The surface this nanobody covers is a largely hydrophobic patch of helices with a strand alongside it. It belongs to a RelE/ParE family toxin of a type II toxin-antitoxin system from Lactiplantibacillus nangangensis. All structures and binding outcomes here come from computation, not experiment.

Target sequence: MYAITSYSAQSDYDEIALFFTRLSQSHQQADVALMRKITHQLNLLAELAPQLGMPHSKKLKGLRYSLYELRPIPERIFYTITTDNQIILLHHYTKRQNKTNSRQIKTAIRHYDVWLKRKEFLQ

Starting nanobody: QVQLQESGGGLVQPGGSLRLSCAASGFNFDFFDMRWYRQAPGEEREFVAFISNSGSSTNYADSVKGRFTISRDNGKNTLYLQMNSLKPEDTAVYFCVARLLENFPSWGQGTQVTVSS

This is the structural model for those sequences.
Amino acid sequence: MYAITSYSAQSDYDEIALFFTRLSQSHQQADVALMRKITHQLNLLAELAPQLGMPHSKKLKGLRYSLYELRPIPERIFYTITTDNQIILLHHYTKRQNKTNSRQIKTAIRHYDVWLKRKEFLQ
Amino acid sequence: QVQLQESGGGLVQPGGSLRLSCAASGFNFDFFDMRWYRQAPGEEREFVAFISNSGSSTNYADSVKGRFTISRDNGKNTLYLQMNSLKPEDTAVYFCVARLLENFPSWGQGTQVTVSS
């Protein structure tokens, strides 16, 4: 079983945790439904990663890291799997078009670069 | 804001029973897997029991298996721990925990359970 954590910026800003907190406190039907999808997919991810696939997750191609996209439609949550059976949620966004948003992928990669530097320094 | 409040602790003789409650507020309780942990004086926090968000899956530490039962009532936003056949080594502060992310748990304040003659 994989442990799931989220990336936080140096300022203790954790966009994933704030997003989940907002959804978990909402009474709006769309937010409740989205949070149910997210919790279901996180449970599957903790159990089955890296073997989790469509429709819940896909591996992104052509990148310098093994990067995955969790798909609680219409949201996307980028994550990677580390060697210590840890999953890092790196970035989320709402997908408004069927086109892959390269800017969002670059953000996730930047977050993972920062996370890797912190891990190297602390070890 | 997320709040978890435990109750139902106290002093009980060996072989006795207690039922702990954890009242949740400030969030949609039924989204979260819930856990009980305990901490004896001078020791690290120890896992006790797990229940999934729907209540369909449970897991227990070997030291309490067969004696403790975790349950939840999502209609009342409450988590429970039924503790039977209590032993002196069960003496600890008991905490409920809501966790979706490893680095972002929500802990209760804790309730004291003392098992003594």

Numbering runs sequentially along each chain and follows no antibody scheme, and every mutation is in the binder. At the start, CDR1 lies against target S24, V32, M35 and R36. CDR3 covers target A17, F20 and L42 and reaches the strand at I4, T5 and S6. The starting design is the first running best.

## Trial 1: positions 31 and 101

F31→Y in CDR1 and L101→Y in CDR3 are together predicted to be very harmful. F31 packs against target S24, V32, M35 and R36, and L101 against target A17 and F20. The variant has no reliable placement on the target. Added bulk and hydroxyl groups may suit these mostly nonpolar sites poorly, but neither mutation can be blamed separately.

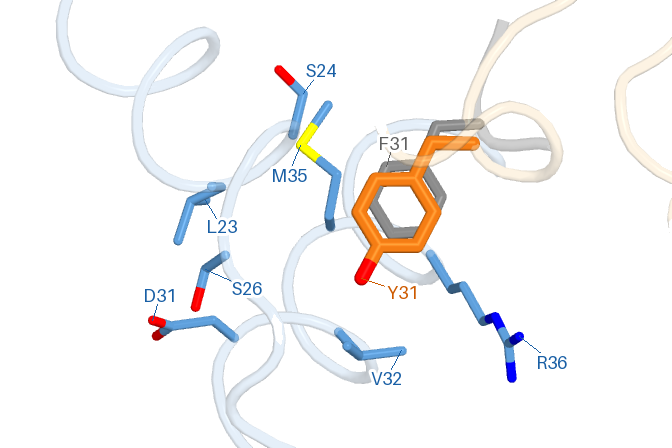
F31→Y near target S24, V32, M35 and R36, with the old side chain gray, the new one orange and target residues blue. Dashes in these pictures mark polar contacts in a single prediction; only those that persist from model to model count as bonds in the text.

## Trial 2: position 103

N103→F in CDR3 is computed to be strongly unfavorable. The asparagine hydrogen-bonds to target T5 and S6, including the S6 backbone. A phenyl ring cannot make those bonds, which probably explains why no dependable binding mode emerges.

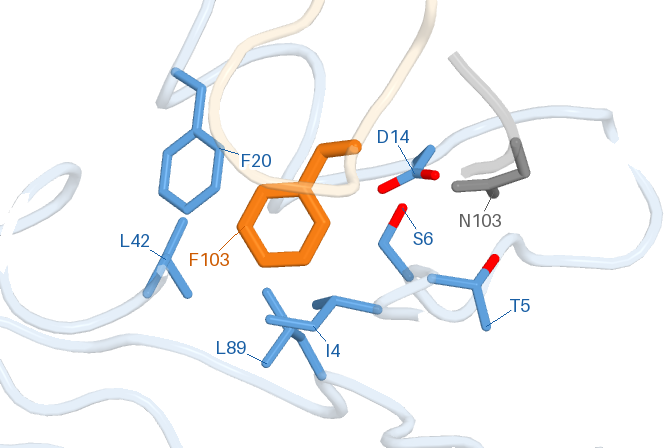
N103→F, laid onto the earlier pose, near target I4, T5, S6 and D14.

## Trial 3: positions 33 and 103

With D33→L in CDR1 and N103→Y in CDR3, the design underperforms badly in silico. D33 has no stable contact to lose, so removing the N103 amide from the target strand is the likelier cause. The variant's position is too uncertain to confirm this.

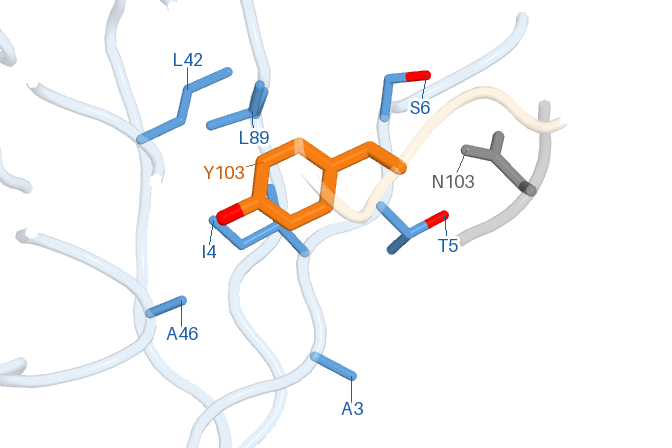
N103→Y, laid onto the earlier pose, near target I4, T5 and S6.

## Trial 4: positions 26, 32, 103 and 104

The combination of G26→T, F32→S, N103→M and F104→Y is predicted to be severely damaging. In CDR1, G26 only grazes target Q25, while F32 rests on target S24. In CDR3, F104 lies on target A17, and methionine lacks the polar amide of N103. No credible complex forms in the model, and the causes cannot be separated.

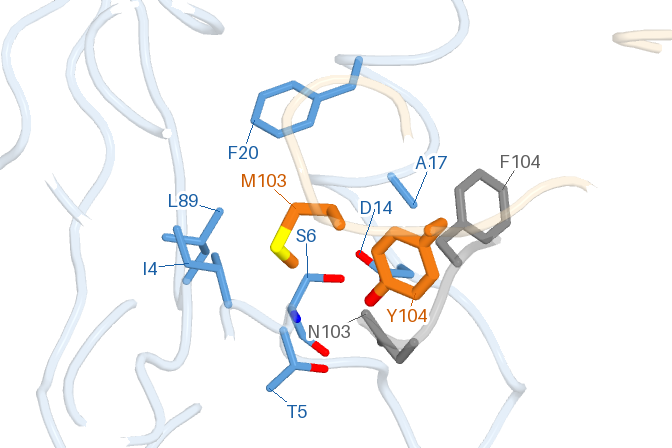
N103→M and F104→Y, laid onto the earlier pose, near target T5, S6, A17 and F20.

## Trial 5: positions 26, 27, 28 and 32

G26→F, F27→L, N28→P and F32→Y, all in CDR1, are computed to be unfavorable as a set. G26 and F27 hardly reach the target, but N28 hydrogen-bonds to the backbone of target S24 and S26, and F32 touches target S24. Proline has neither a backbone NH nor a side-chain amide, so it may undo this anchor. The new pose is too uncertain to tell.

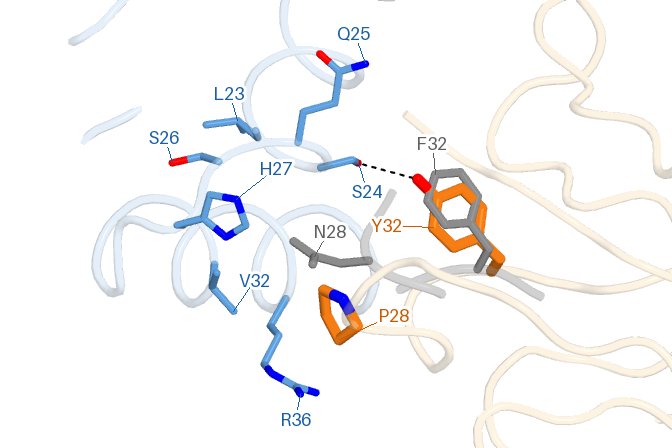
N28→P and F32→Y near target S24, Q25 and S26.

## Trial 6: position 103

On its own, N103→Y is predicted to be very harmful. The model again finds no trustworthy pose, so this mutation would suffice to explain trial 3. Tyrosine can hydrogen-bond, but its hydroxyl probably sits too far out to replace the compact amide beside target T5 and S6.

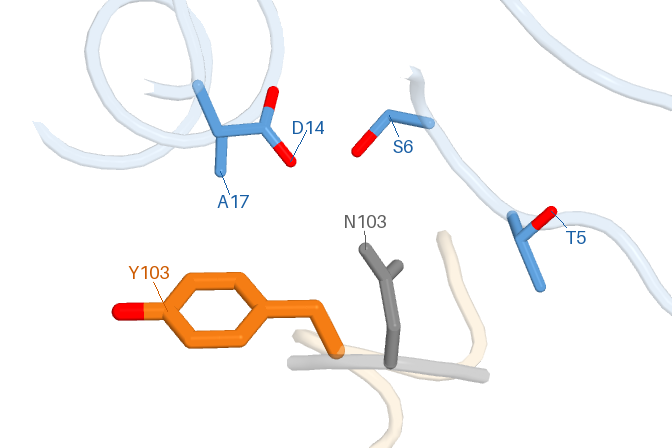
N103→Y near target T5, S6, D14 and A17.

## Trial 7: position 31

F31→M underperforms the running best in silico. Methionine keeps the packing on target V32, M35 and R36 but loses target S24. With the surrounding binder residues unchanged, the flexible chain seems to fill this space less well than the ring.

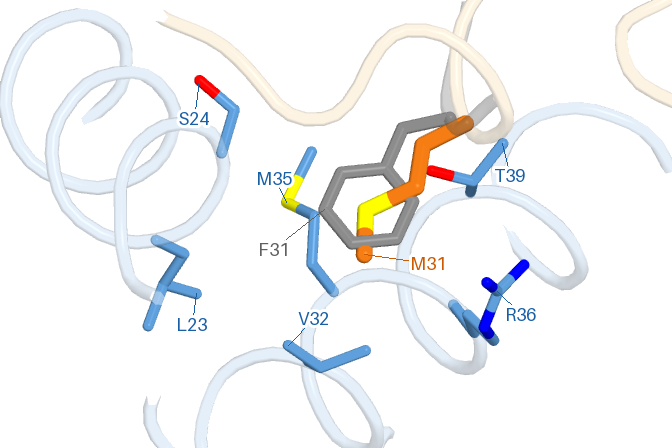
F31→M near target S24, V32, M35 and R36.

## Trial 8: position 33

D33→G is predicted to be harmful. Neither residue holds a lasting contact with the target, yet binder N28 stops packing on target S24. Glycine may loosen CDR1, an indirect effect that the contacts cannot establish.

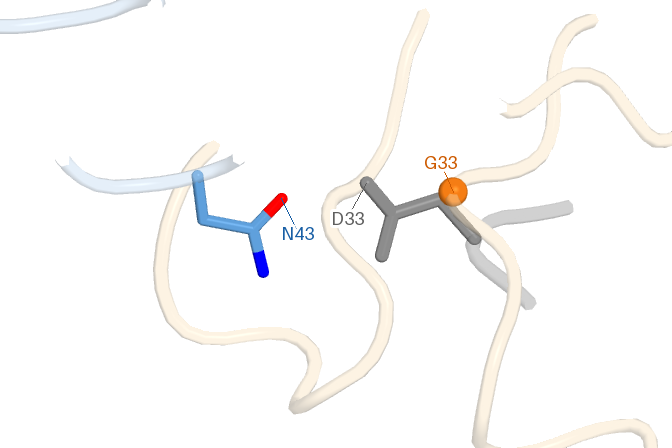
D33→G with target N43.

## Trial 9: positions 27, 30, 101 and 104

Together, F27→P, D30→G, L101→F and F104→L are computed to be highly unfavorable. Glycine removes the charge that pairs D30 with target R36, and proline constrains CDR1 at a peripheral position. The CDR3 mutations reshape the side chains over target A17 and F20. With no reliable pose, the loss cannot be assigned to any one change.

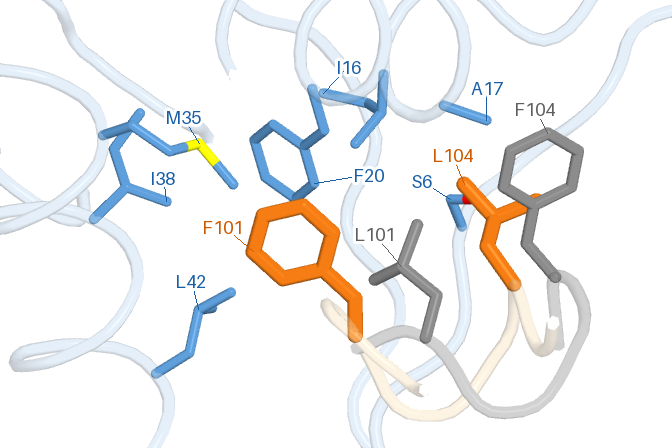
L101→F and F104→L, laid onto the earlier pose, near target A17, F20 and L42.

## Trial 10: positions 26, 27, 101 and 103

A variant carrying G26→A, F27→K, L101→I and N103→H underperforms by a wide margin in silico. The first two alter the rim near target Q25, isoleucine shifts the branch point over target A17 and F20, and histidine puts a ring beside target T5 and S6. The binder's placement becomes uncertain. This fits the earlier sensitivity of position 103 without isolating it.

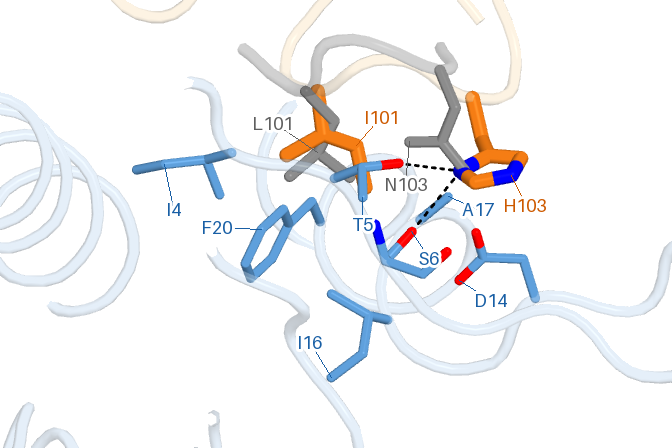
L101→I and N103→H near target T5, S6, A17 and F20.

## Trial 11: position 30

D30→E in CDR1 is predicted to be helpful. The salt bridge to target R36 persists, now from a side chain one methylene longer. Binder N53 gains a hydrogen bond to target N43 and L101 gains packing on target S6, while F31 loses target V32. The extra reach may let the binder settle more comfortably. E30 is carried forward in the new running best.

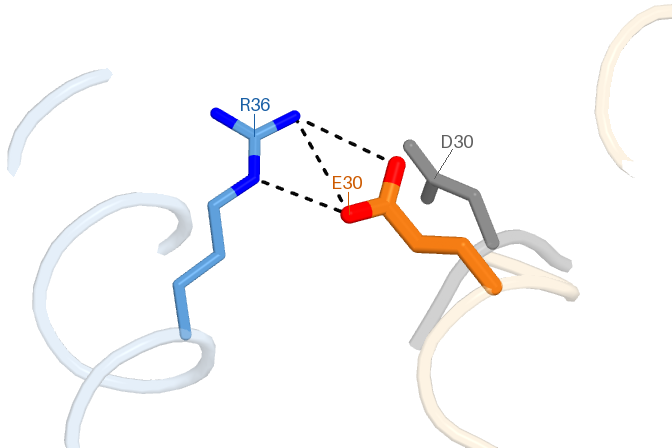
D30→E with target R36.

## Trial 12: position 28

N28→L is computed to be strongly unfavorable. Leucine keeps the backbone-to-backbone hydrogen bond and the packing with target S24, but cannot make the side-chain bonds to the backbone of target S24 and S26. Binder L101 also loses target S6. In this setting, leucine appears to give up polar contacts without finding new packing in return.

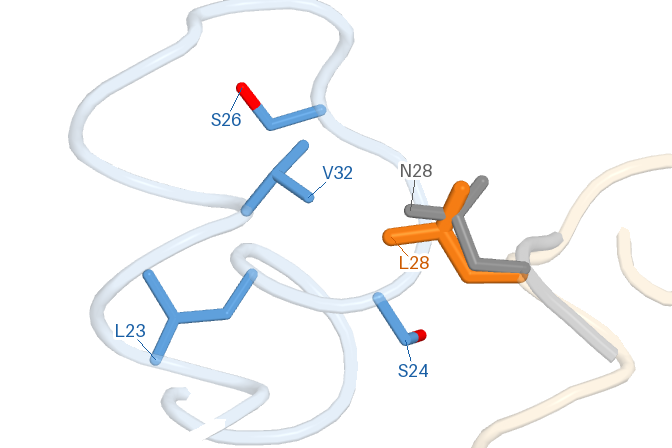
N28→L near target L23, S24, S26 and V32.

## Trial 13: positions 33 and 104

D33→S with F104→L outperforms the running best in silico. S33 stays clear of the target, and L104 lies on target A17 as the phenylalanine did. Binder F31 regains target V32, L100 trades target M35 for S24, and L101 trades target A17 for L89, while E102 loses packing on target I4. The smaller residue at 104 may let CDR3 repack, but neither mutation is isolated. Both join the running best.

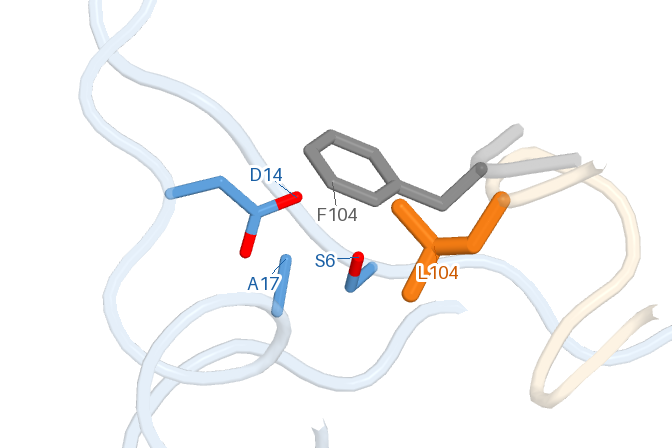
F104→L near target S6, D14 and A17.

## Trial 14: positions 31 and 100

Pairing F31→Y with L100→I in CDR3 is predicted to be very damaging. F31 packs on target S24, V32, M35, R36 and T39, whereas Y31 only brushes T39. I100 keeps target F20 and exchanges target S24 for M35. Binder N28 loses its hold on target S24, though N103 gains hydrogen bonds to target T5 and D14. CDR1 seems to be dislodged, perhaps because the tyrosine hydroxyl finds no room.

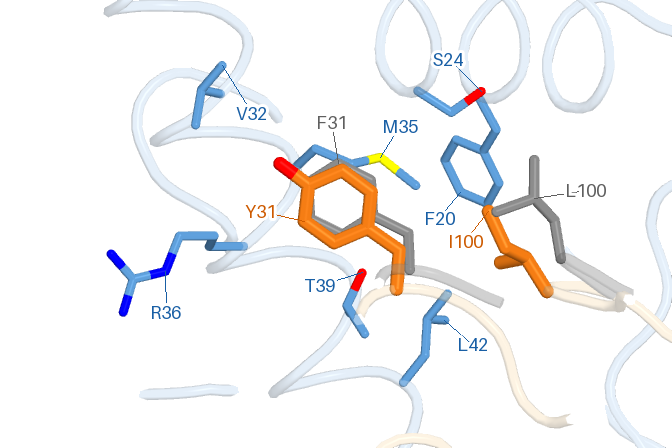
F31→Y and L100→I near target F20, S24, M35, R36 and T39.

## Trial 15: positions 31 and 100

F31→M and L100→Q are jointly computed to be very unfavorable. The model yields no convincing arrangement of the two proteins. Methionine was already a predicted liability in trial 7, and glutamine replaces the leucine on target F20 and S24 with a flexible polar chain. Both may weaken the hydrophobic center.

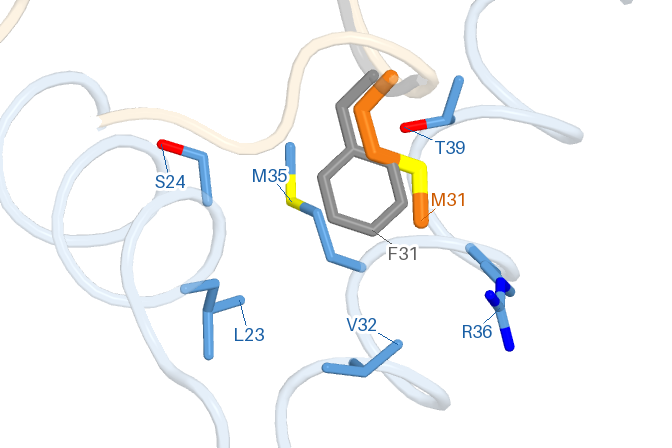
F31→M, laid onto the earlier pose, near target S24, V32, M35 and R36.

## Trial 16: positions 28, 31, 100 and 105

The set N28→L, F31→V, L100→Y and P105→K is predicted to be advantageous. Y100 gives up target S24 but packs on F20, M35, T39 and L42, and hydrogen-bonds to both the side chain and backbone of T39. V31 keeps target M35, R36 and T39 while releasing S24 and V32. L28 loses the asparagine's side-chain bonds but keeps its backbone bond to target S24 and now reaches V32 and M35. K105 in CDR3, like the proline, makes no persistent contact.

Elsewhere, binder E102 regains target I4, N103 bonds to target T5 and D14, and N53 loses target N43. Shrinking residue 31 plausibly makes room for L28 and Y100, which would explain the contrast with trial 12, though no single mutation can take the credit. All four enter the running best.

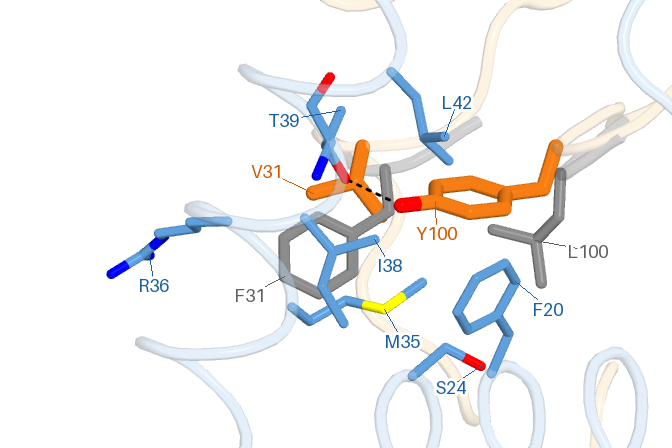
L100→Y and F31→V near target F20, M35, R36, T39 and L42.

## Trial 17: position 104

L104→V underperforms in silico. Leucine now spans target A17 and F20, while the shorter valine reaches only A17. Binder L101 loses target L89, and E102 loses target A3 and its backbone bond to I4. Binder V2 picks up target Q25, apparently too little to compensate. Leucine's length seems to help seat CDR3.

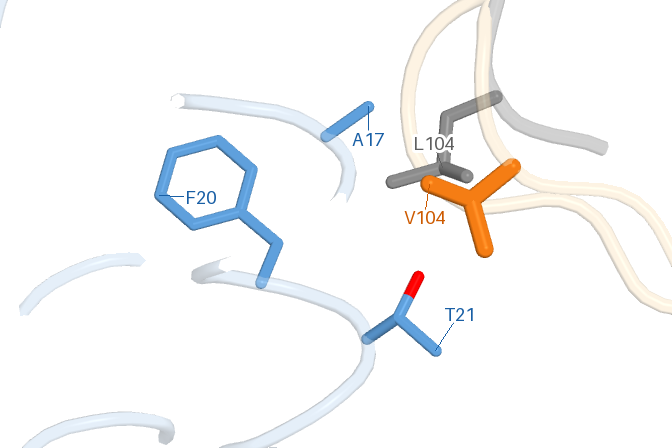
L104→V near target A17, F20 and T21.

## Trial 18: positions 26, 31, 32 and 104

G26→R, V31→E, F32→S and L104→W are predicted to be very harmful in combination. Arginine adds charge near target Q25, glutamate replaces a nonpolar contact with target M35, R36 and T39, and serine removes the ring on target S24. Tryptophan may crowd target A17 and F20. No dependable pose remains to distinguish these effects.

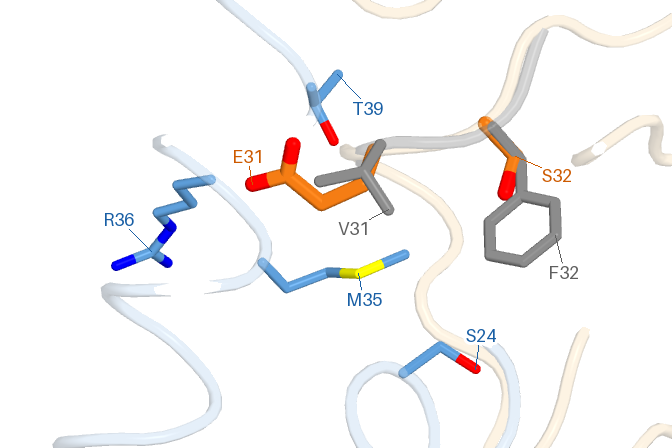
V31→E and F32→S, laid onto the earlier pose, near target S24, M35, R36 and T39.

## The final design

The best design overall is that of trial 16, carrying N28→L, D30→E, F31→V, D33→S, L100→Y, F104→L and P105→K. It far outperforms the start in silico, and its interface is modelled with confidence.

Final nanobody: QVQLQESGGGLVQPGGSLRLSCAASGFLFEVFSMRWYRQAPGEEREFVAFISNSGSSTNYADSVKGRFTISRDNGKNTLYLQMNSLKPEDTAVYFCVARYLENLKSWGQGTQVTVSS

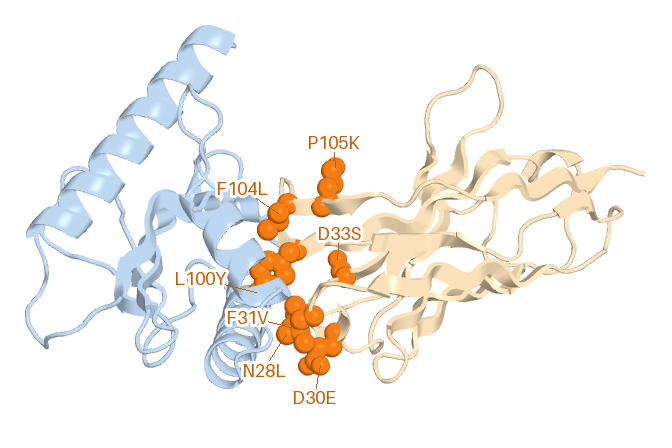
The whole final complex, with the target pale blue, the binder pale orange and side chains that differ from the start as orange spheres.

## What this target wants from a binder

The predictions favor closely fitted hydrophobic side chains on the helices, flanked by polar anchors. In CDR3, Y100 covers target F20, M35 and L42 while hydrogen-bonding to T39. L101 packs on target I4, F20 and L89, and L104 reaches target A17 and F20. The strand calls for a backbone bond from binder E102 to target I4, and for a compact amide at binder 103 to meet target T5, S6 and D14.

In CDR1, the predictions favor glutamate over aspartate at 30, opposite target R36, with F32 and the backbone of residue 28 against target S24. Leucine at 28 and valine at 31 are favored only as tested, together and alongside Y100 and K105.

The predictions argue against aromatic replacements for N103, glycine at 33, valine at 104, and methionine at 31 or leucine at 28 as lone changes. Tyrosine or glutamate at 31 also appears risky, though each was tried only with other mutations.